Binding a mixed helix and loop surface on RsmD

The site on RsmD, the bacterial 16S rRNA guanine(966)-N2 methyltransferase, posed a problem of mixed chemistry. Charged and nonpolar side chains shared a helix beside a proline-rich loop, and a minibinder had to accommodate both with its strands and turns. All structures and binding outcomes here were computed predictions, not measurements.

Target sequence: MRVIAGSARGRKLKAPKGRLTRPTPGRVREALFSMILPEIKGARVLDLFAGTGALGIEALSRGAASATFVEKDRRVSVVLRQNLAAVGADATVVALEAGRAIDRLTAAGERFDIAFLDPPYASGLLEASLHRLAVRGIVRTLMVCEHSTRQPPPVAPVGWVCARTRAYGDVTLSLFRKGGAA

Starting binder: MVRVDVSRPDGVTVFTFFDDKGYLLVIFVYEGRIYAAFRPAGVSATRSKPAREVTEEEAREMVRAFYRLSR

A model of the two together, with the target as the first chain:
């Protein structure tokens, strides 16, 4: 797969051997970044289930100020680091499960504007991470969830609203924004 | 028929109640606090209310109400 646009456009990203990760299709990444383009420039990005880093790397290529990549699997994180080096990215990699990573980042005082959540299709991981981020309060404006089209969109966590949900074949993107706090 | 999914990833418990009509209730428990959201059948995610913090008694009543709606 390749970076679609920005400073790293056309750079090839390696995938780990076997089917340890499920890469987001290029058409879905393109659609996502078209929807959120105004918010990327200068953003601090969290890629919570990073895999090869395709989402966070695309954000950096399009002008995000920084990205933090969370990936618990040792073999996948090696490929992730290779991809980051190949695009010359100034990025942090956290090699922990998502919940522990969220807690560590919270304790470190880290704050983000945008989070990407693309967990393995496992029961409860998407919802658990989405709600944990909301309760910890470390993401300011946007949480992007990728999930199976067969799964109903997650309920919006406290303080957030589902701003958009759109299917792209078997994959659905659900976008959550901070809801109307006074 | 109501189906219930329970997931406990890393110190969080998520209860998901859903049925064939399309009603959805999610109860999220974290650090001793309870959050719940209900999505009525036929209501899109973008028009449904977000989770709110609830008491244990409120959560129990929401579950009872869900089963009445799903009967």
């Amino acid at each position: 797969m390749r970076v679609i646009a920005g400073s790293a456009r056309g750079r090839k990203l390696k995938a780990p051997k076997g089917r340890l990760t499920r890469p987001t299709p290029g058409r879905v990444r393109e659609a996502l970044f078209s929807m959120i383009l105004p918010e990327i420039k200068g953003a601090r990005v969290l890629d919570l289930f990073a895999g090869t880093g395709a989402l966070g790397i695309e954000a950096l290529s399009r002008g995000a100020a920084s990205a933090t990549f969370v990936e618990k699997d040792r073999r996948v994180s090696v490929v992730l680091r290779q991809n980051l080096a190949a695009v010359g990215a100034d990025a942090t990699v956290v090699a922990l499960e998502a919940g522990r990573a969220i807690d560590r980042l919270t304790a470190a005082g880290e704050r983000f504007d945008i989070a990407f959540l693309d967990p393995p299709y496992a029961s409860g991981l998407l919802e658990a991470s989405l709600h944990r981020l909301a309760v910890r309060g470390i993401v300011r404006t946007l949480m992007v969830c990728e999930h199976s089209t067969r799964q109903p969109p997650p309920v919006a966590p406290v303080g957030w609203v589902c701003a958009r949900t759109r299917a792209y074949g078997d994959v659905t993107l659900s976008l959550f924004r901070k809801g109307g706090a006074a | 028929m109501v189906r219930v999914d329970v997931s406990r990833p890393d110190g969080v418990t998520v209860f998901t109640f859903f049925d064939d009509k399309g009603y959805l209730l999610v109860i999220f428990v974290y650090e001793g606090r309870i959050y719940a959201a209900f999505r009525p059948a036929g209501v899109s995610a973008t028009r449904s209310k977000p989770a709110r913090e609830v008491t244990e008694e409120e959560a129990r009543e929401m579950v009872r109400a869900f089963y009445r709606l799903s009967r």

The binder had 71 residues, so every higher residue number below belongs to the target. Each mutant was built on the best design so far, the incumbent, and compared with it.

The model suggested that E31D, Y35V and A37L together greatly hindered recognition. Glu31, in a loop, had formed a salt bridge with Arg136, while on the fourth strand Tyr35 had rested against Val135 and Val158, and Ala37 against Val155. The mutant could not be placed reliably, and no single replacement could be blamed.

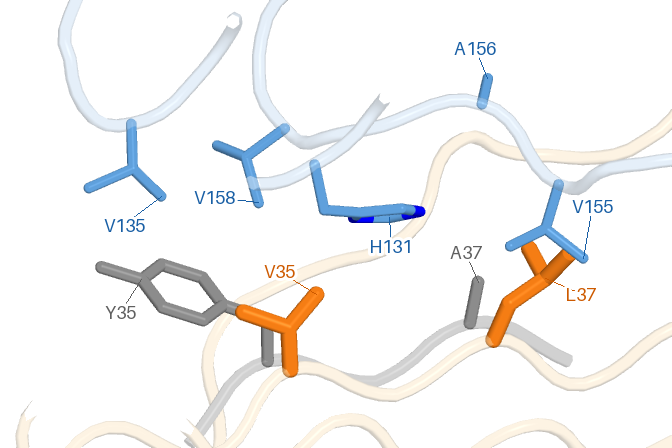
Y35V and A37L near target Val135, Val155 and Val158, with old side chains gray, new ones orange and target residues blue. The close-ups each come from a single predicted structure, whose polar contacts are dashed; the text goes by what most predictions agree on, which may be fewer bonds.

With T16R, predicted affinity stayed about the same. Thr16, on the second strand, had made no lasting contact, whereas arginine reached Glu127 and formed a salt bridge. An exposed ion pair may barely repay the cost of displacing water. The replacement was not kept.

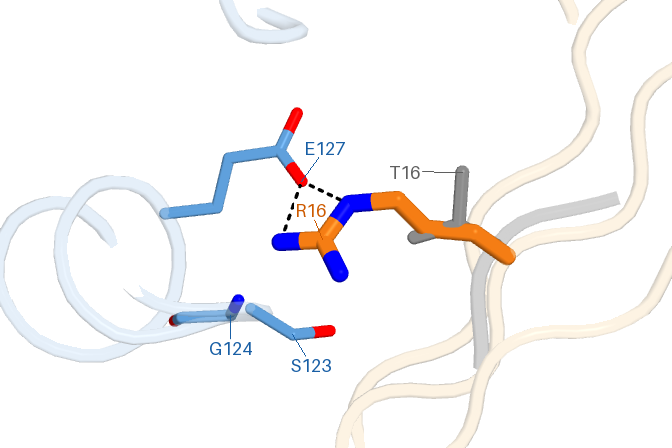
T16R with target Ser123, Gly124 and Glu127.

A45P also maintained predicted affinity. The loop proline preserved alanine's contacts with Pro153 and Cys162 and added Thr165, but the binder's Arg39 lost its hydrogen bond to the Pro154 backbone. Gain and loss may have cancelled, and alanine stayed.

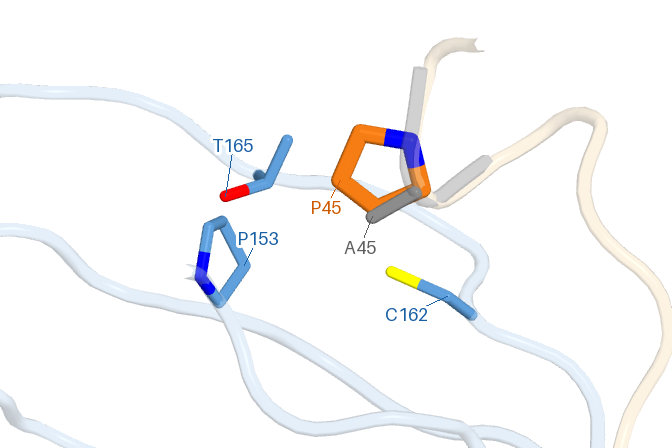
A45P with target Pro153, Cys162 and Thr165.

The D5Q, D10N, F28E mutant looked like a far worse binder in the model. Position 5, on the first strand, stayed clear of the target. In the following loop, Asn10 turned a like-charge approach to Glu97 into a hydrogen bond. On the third strand, Glu28 hydrogen-bonded to His131 but gave up phenylalanine's contact with Ala128, and the binder's Tyr30 and Tyr35 left Val135. Putting a charge at a partly nonpolar contact may have been costly, but this was not tested alone.

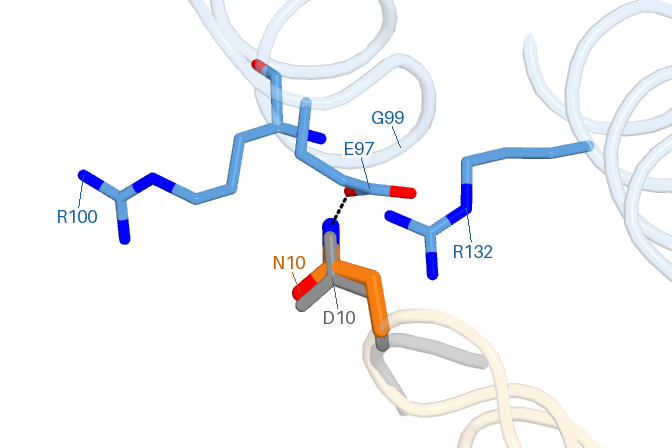
D10N with target Glu97, Gly99, Arg100 and Arg132.

When P50I was introduced, predicted binding weakened sharply. Pro50 had lain against Ala156, and the mutant had no dependable bound arrangement. Proline restricts the backbone, so it may have positioned the neighbouring Ala51 for its main-chain hydrogen bond to Ala156.

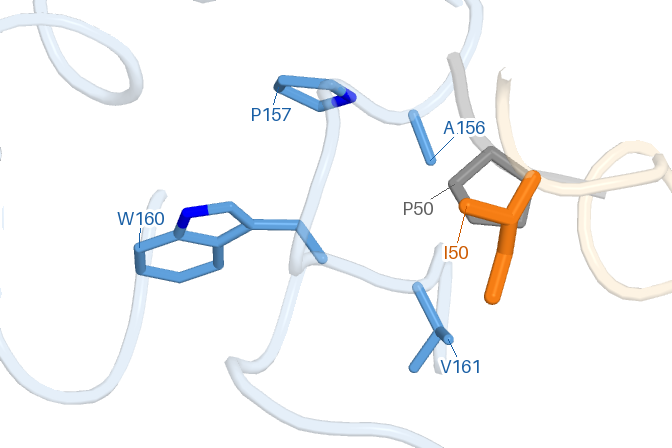
P50I with target Ala156, Pro157 and Trp160.

The model suggested that D10A hardly affected recognition. Alanine removed the negative charge near Glu97 and lost the Gly99 contact, while the backbone hydrogen bond to Arg132 survived. That bond needs no particular side chain, which may explain the tolerance. Aspartate was retained.

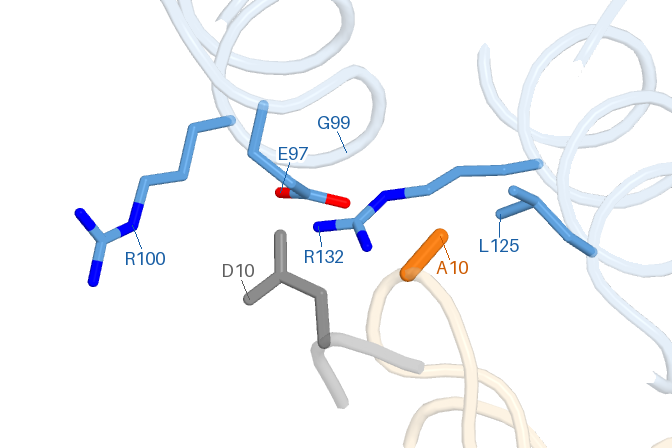
D10A with target Glu97, Gly99 and Arg132.

With F28Q, predicted affinity increased, and this mutant became the incumbent. Phenylalanine had touched Ala128 and His131, whereas glutamine lay against Glu127 and His131. The binder's Ser7 and Val14 also reached Ser123 and Gly124, respectively, although some contacts elsewhere were lost. A neutral, flexible amide plausibly suited the neighbourhood of Glu127 better than either an aromatic ring or another acid.

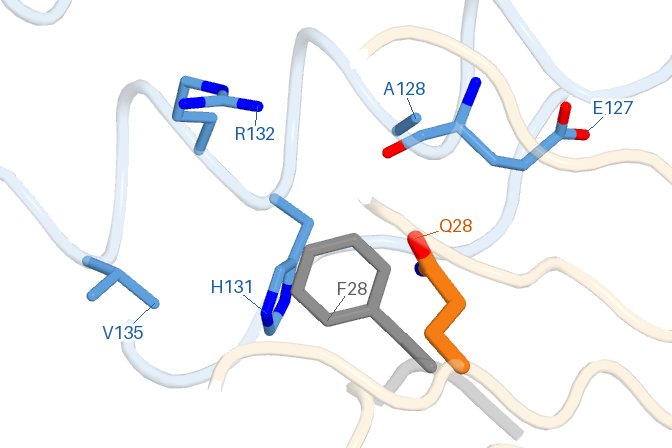
F28Q with target Glu127, Ala128 and His131.

R39I greatly worsened predicted affinity. From the fourth strand, Arg39 had hydrogen-bonded to the backbone of Pro153 and Pro154, while isoleucine merely touched Val155. Prolines offer carbonyl oxygens but no backbone NH, so this loop probably called for a long donor, which a hydrocarbon could not replace.

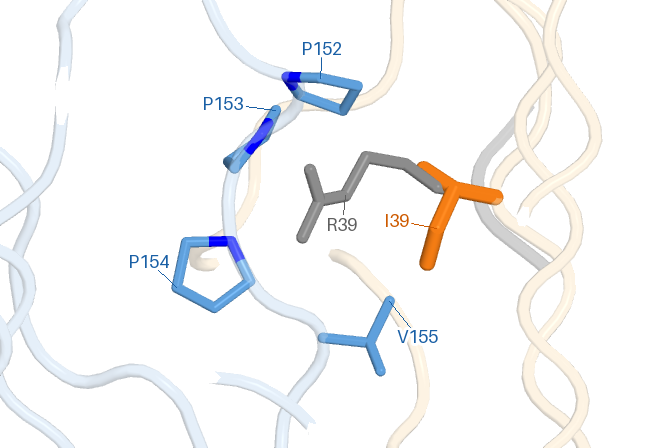
R39I with target Pro153, Pro154 and Val155.

The V12I, V26K, A51I mutant looked like a much poorer binder computationally, despite new contacts. Ile12, in a loop, added His131 to its Ala128 contact. Lys26, on the third strand, kept Val155 while pairing with Glu127 and bonding to the Pro153 backbone. Ile51 preserved the main-chain bond to Ala156 and spread onto Val155 and Val158. Meanwhile the binder's Ser7 lost Ser123 and Asp10 lost Gly99. The added bulk may have unseated that end of the interface, but the contacts did not settle the cause.

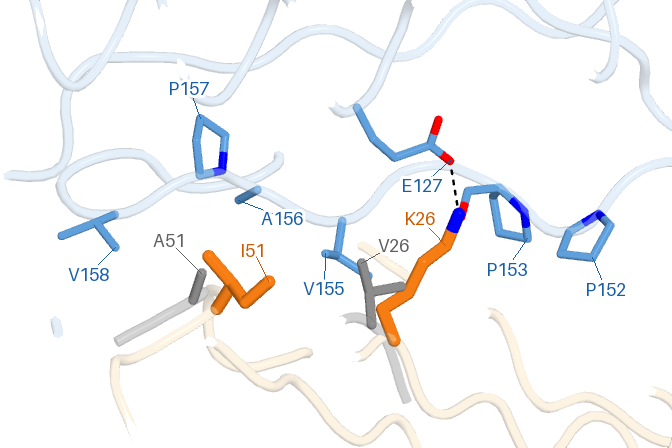
A51I and V26K with target Glu127, Pro153, Val155 and Ala156.

When Y30P was introduced, predicted binding improved, giving a new incumbent. Tyrosine, in the loop after the third strand, had touched His131 and Arg132 and hydrogen-bonded to Arg132 and Arg136. Proline only rested against Arg132. Elsewhere the binder's Val26 and Gln28 lost their contacts, while Phe18 and Tyr23 reached Pro152 and Tyr23 bonded to Glu127. I would infer that proline reshaped the turn and reseated the strand, since the local contacts alone did not explain the gain.

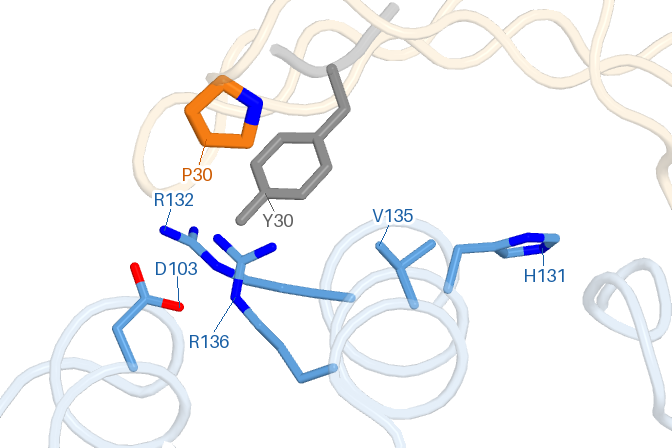
Y30P with target His131, Arg132 and Arg136.

The model suggested that T16R, D19N and V29L together enhanced recognition, and all three were carried forward. Arg16 paired with Glu127 and hydrogen-bonded to Ser123. Position 19, on the same strand, remained away from the target. On the third strand, Val29 had only grazed Val135, whereas the longer leucine settled against both Val135 and Arg132. Leucine was an appealing explanation, given that T16R had been neutral earlier, but the background had changed and the credit could not be divided.

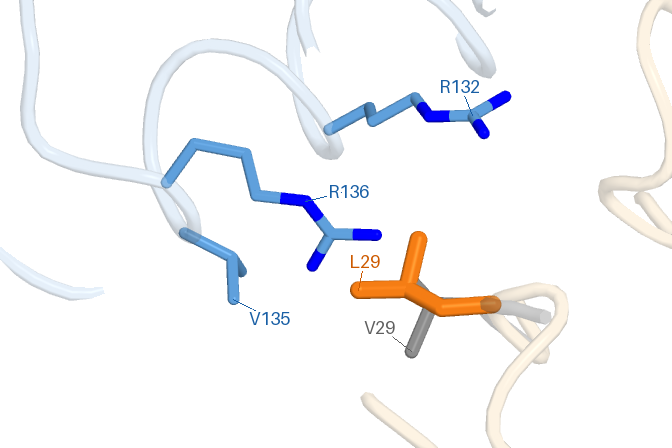
V29L with target Arg132, Val135 and Arg136.

With R16T, P30Y and T46V, predicted affinity fell steeply. Thr16 gave up Ser123 and Glu127, while Val46, in a loop, matched threonine's contacts with Cys162 and Arg164. Tyr30 regained its bond to Arg136, and the binder's Val26 and Gln28 returned to the interface as Asp5 and Ser7 left Ser123. This resembled the earlier seating and fitted a structural role for Pro30, without isolating it.

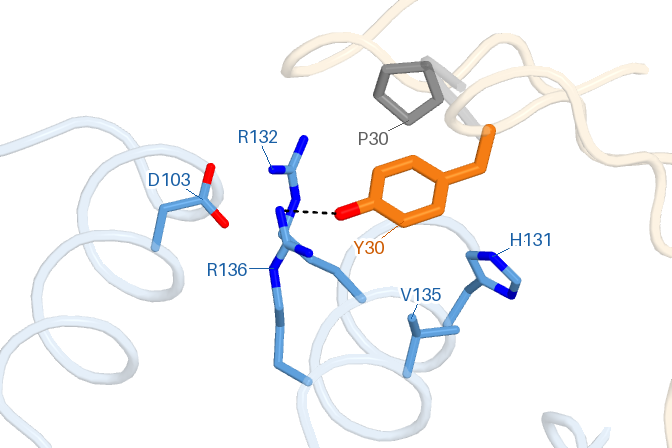
P30Y with target His131, Arg132, Val135 and Arg136, the old binder laid onto the new pose.

Y23H left predicted affinity where it was and was not adopted. Tyr23, on the third strand, had leaned on Val155, which the smaller histidine only brushed. That contact apparently contributed little.

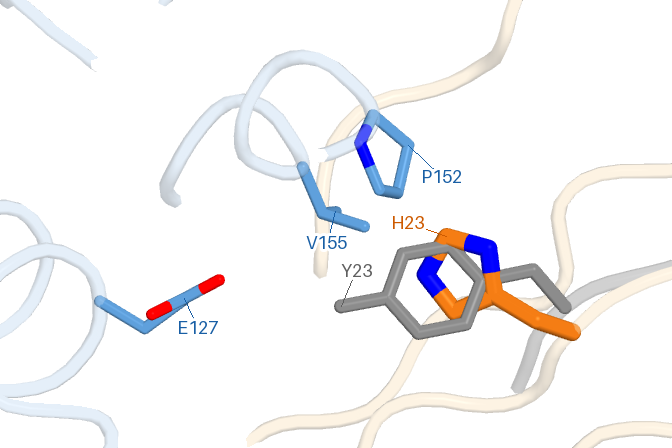
Y23H with target Glu127, Pro152 and Val155.

The L29W, P30K, R33F mutant looked far worse as a predicted binder. Leu29 and Pro30 had both met Arg132, Leu29 had also covered Val135, and Arg33, on the fourth strand, had skimmed that valine. No trustworthy complex emerged. Crowding by the aromatic rings, a looser turn and a positive charge near the target's arginines were all possible causes.

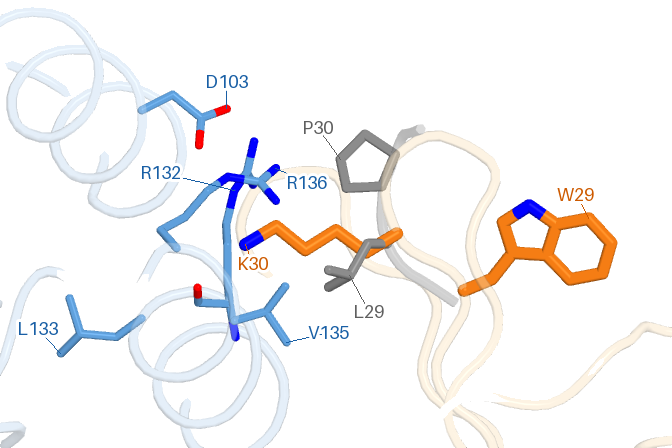
L29W and P30K near target Arg132, Val135 and Arg136, the mutant laid onto the earlier design's pose.

When I27L was introduced, predicted binding was essentially unchanged. Both isomers lay against Glu127 and His131 from the third strand, suggesting that the exact branching mattered little. Isoleucine stayed.

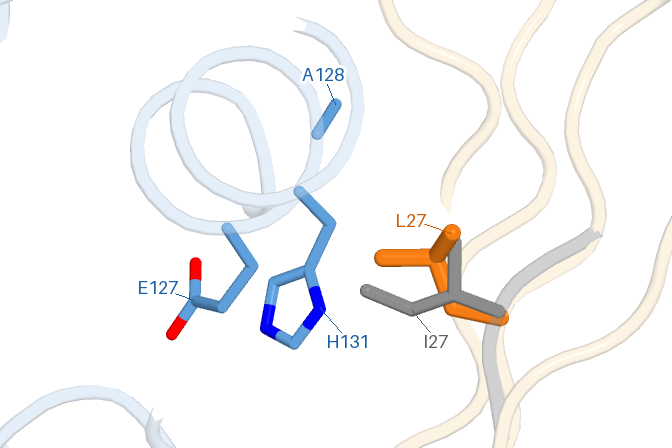
I27L with target Glu127, Ala128 and His131.

The model suggested that D5R, V14A and E31D severely hindered recognition. Arg5 lost aspartate's hydrogen bond to Ser123. Ala14, on the second strand, no longer reached Gly124 or Ala128, and the shorter Asp31 lost the salt bridge to Arg136. The binder's Ser7 also came away from Ser123. Each replacement removed an interaction, so any of them could have contributed.

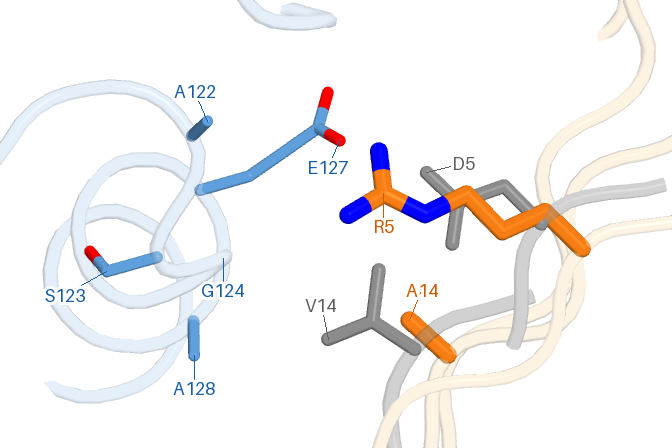
V14A and D5R with target Ser123, Gly124 and Ala128.

With S7L, V12I and E31D, predicted affinity decreased. Leu7, on the first strand, touched Gly124 but could not reproduce serine's hydrogen bond to the Ser123 backbone. Ile12 added a contact with Arg132, while the binder's Val14 shifted from Gly124 and Ala128 to Glu127, and Asp5 lost Ser123. Asp31 again failed to engage Arg136. Every mutant containing E31D had fared badly, although it was never tested alone.

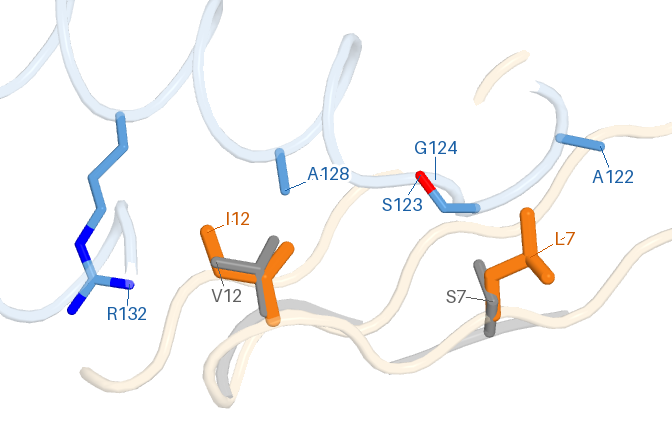
S7L and V12I with target Ser123, Gly124, Ala128 and Arg132.

The best design overall carried T16R, D19N, F28Q, V29L and Y30P. It was predicted to bind far better than the starting design, with a confidently modelled interface.

Final binder: MVRVDVSRPDGVTVFRFFNDKGYLLVIQLPEGRIYAAFRPAGVSATRSKPAREVTEEEAREMVRAFYRLSR

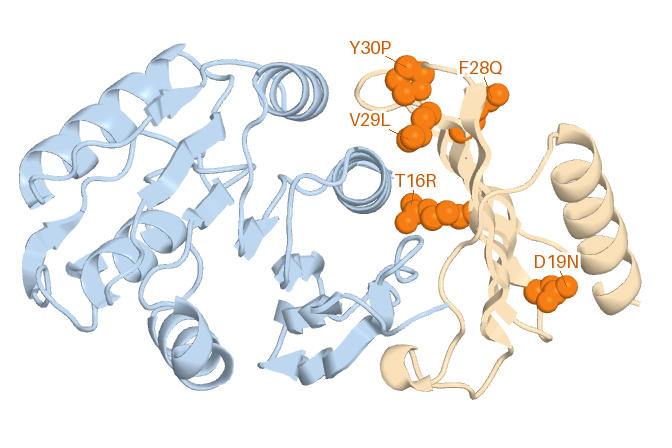
The whole final complex, with the target pale blue, the binder pale orange and side chains that differ from the start as orange spheres.

Along the target's helix, the predictions favored proline at binder position 30 and, at least before that proline arrived, glutamine at 28. The best design also placed medium-sized aliphatic side chains at 27 and 29 against His131 and Val135, and valines at 12 and 14 against Ala128. Around these, Asp5 and Ser7 bonded to Ser123, Arg16 paired with Glu127, and Glu31 reached Arg136, although support for these came largely from combined replacements. At the proline-rich loop, single replacements made a clearer case for a long hydrogen-bond donor, arginine, at 39 and for proline at 50. Positions 10, 23 and 45 tolerated the changes tried singly. The predictions argued against making position 39 hydrophobic or removing Pro50 and, more tentatively, against shortening Glu31, placing an acid at 28 or adding bulk simply to gain contacts.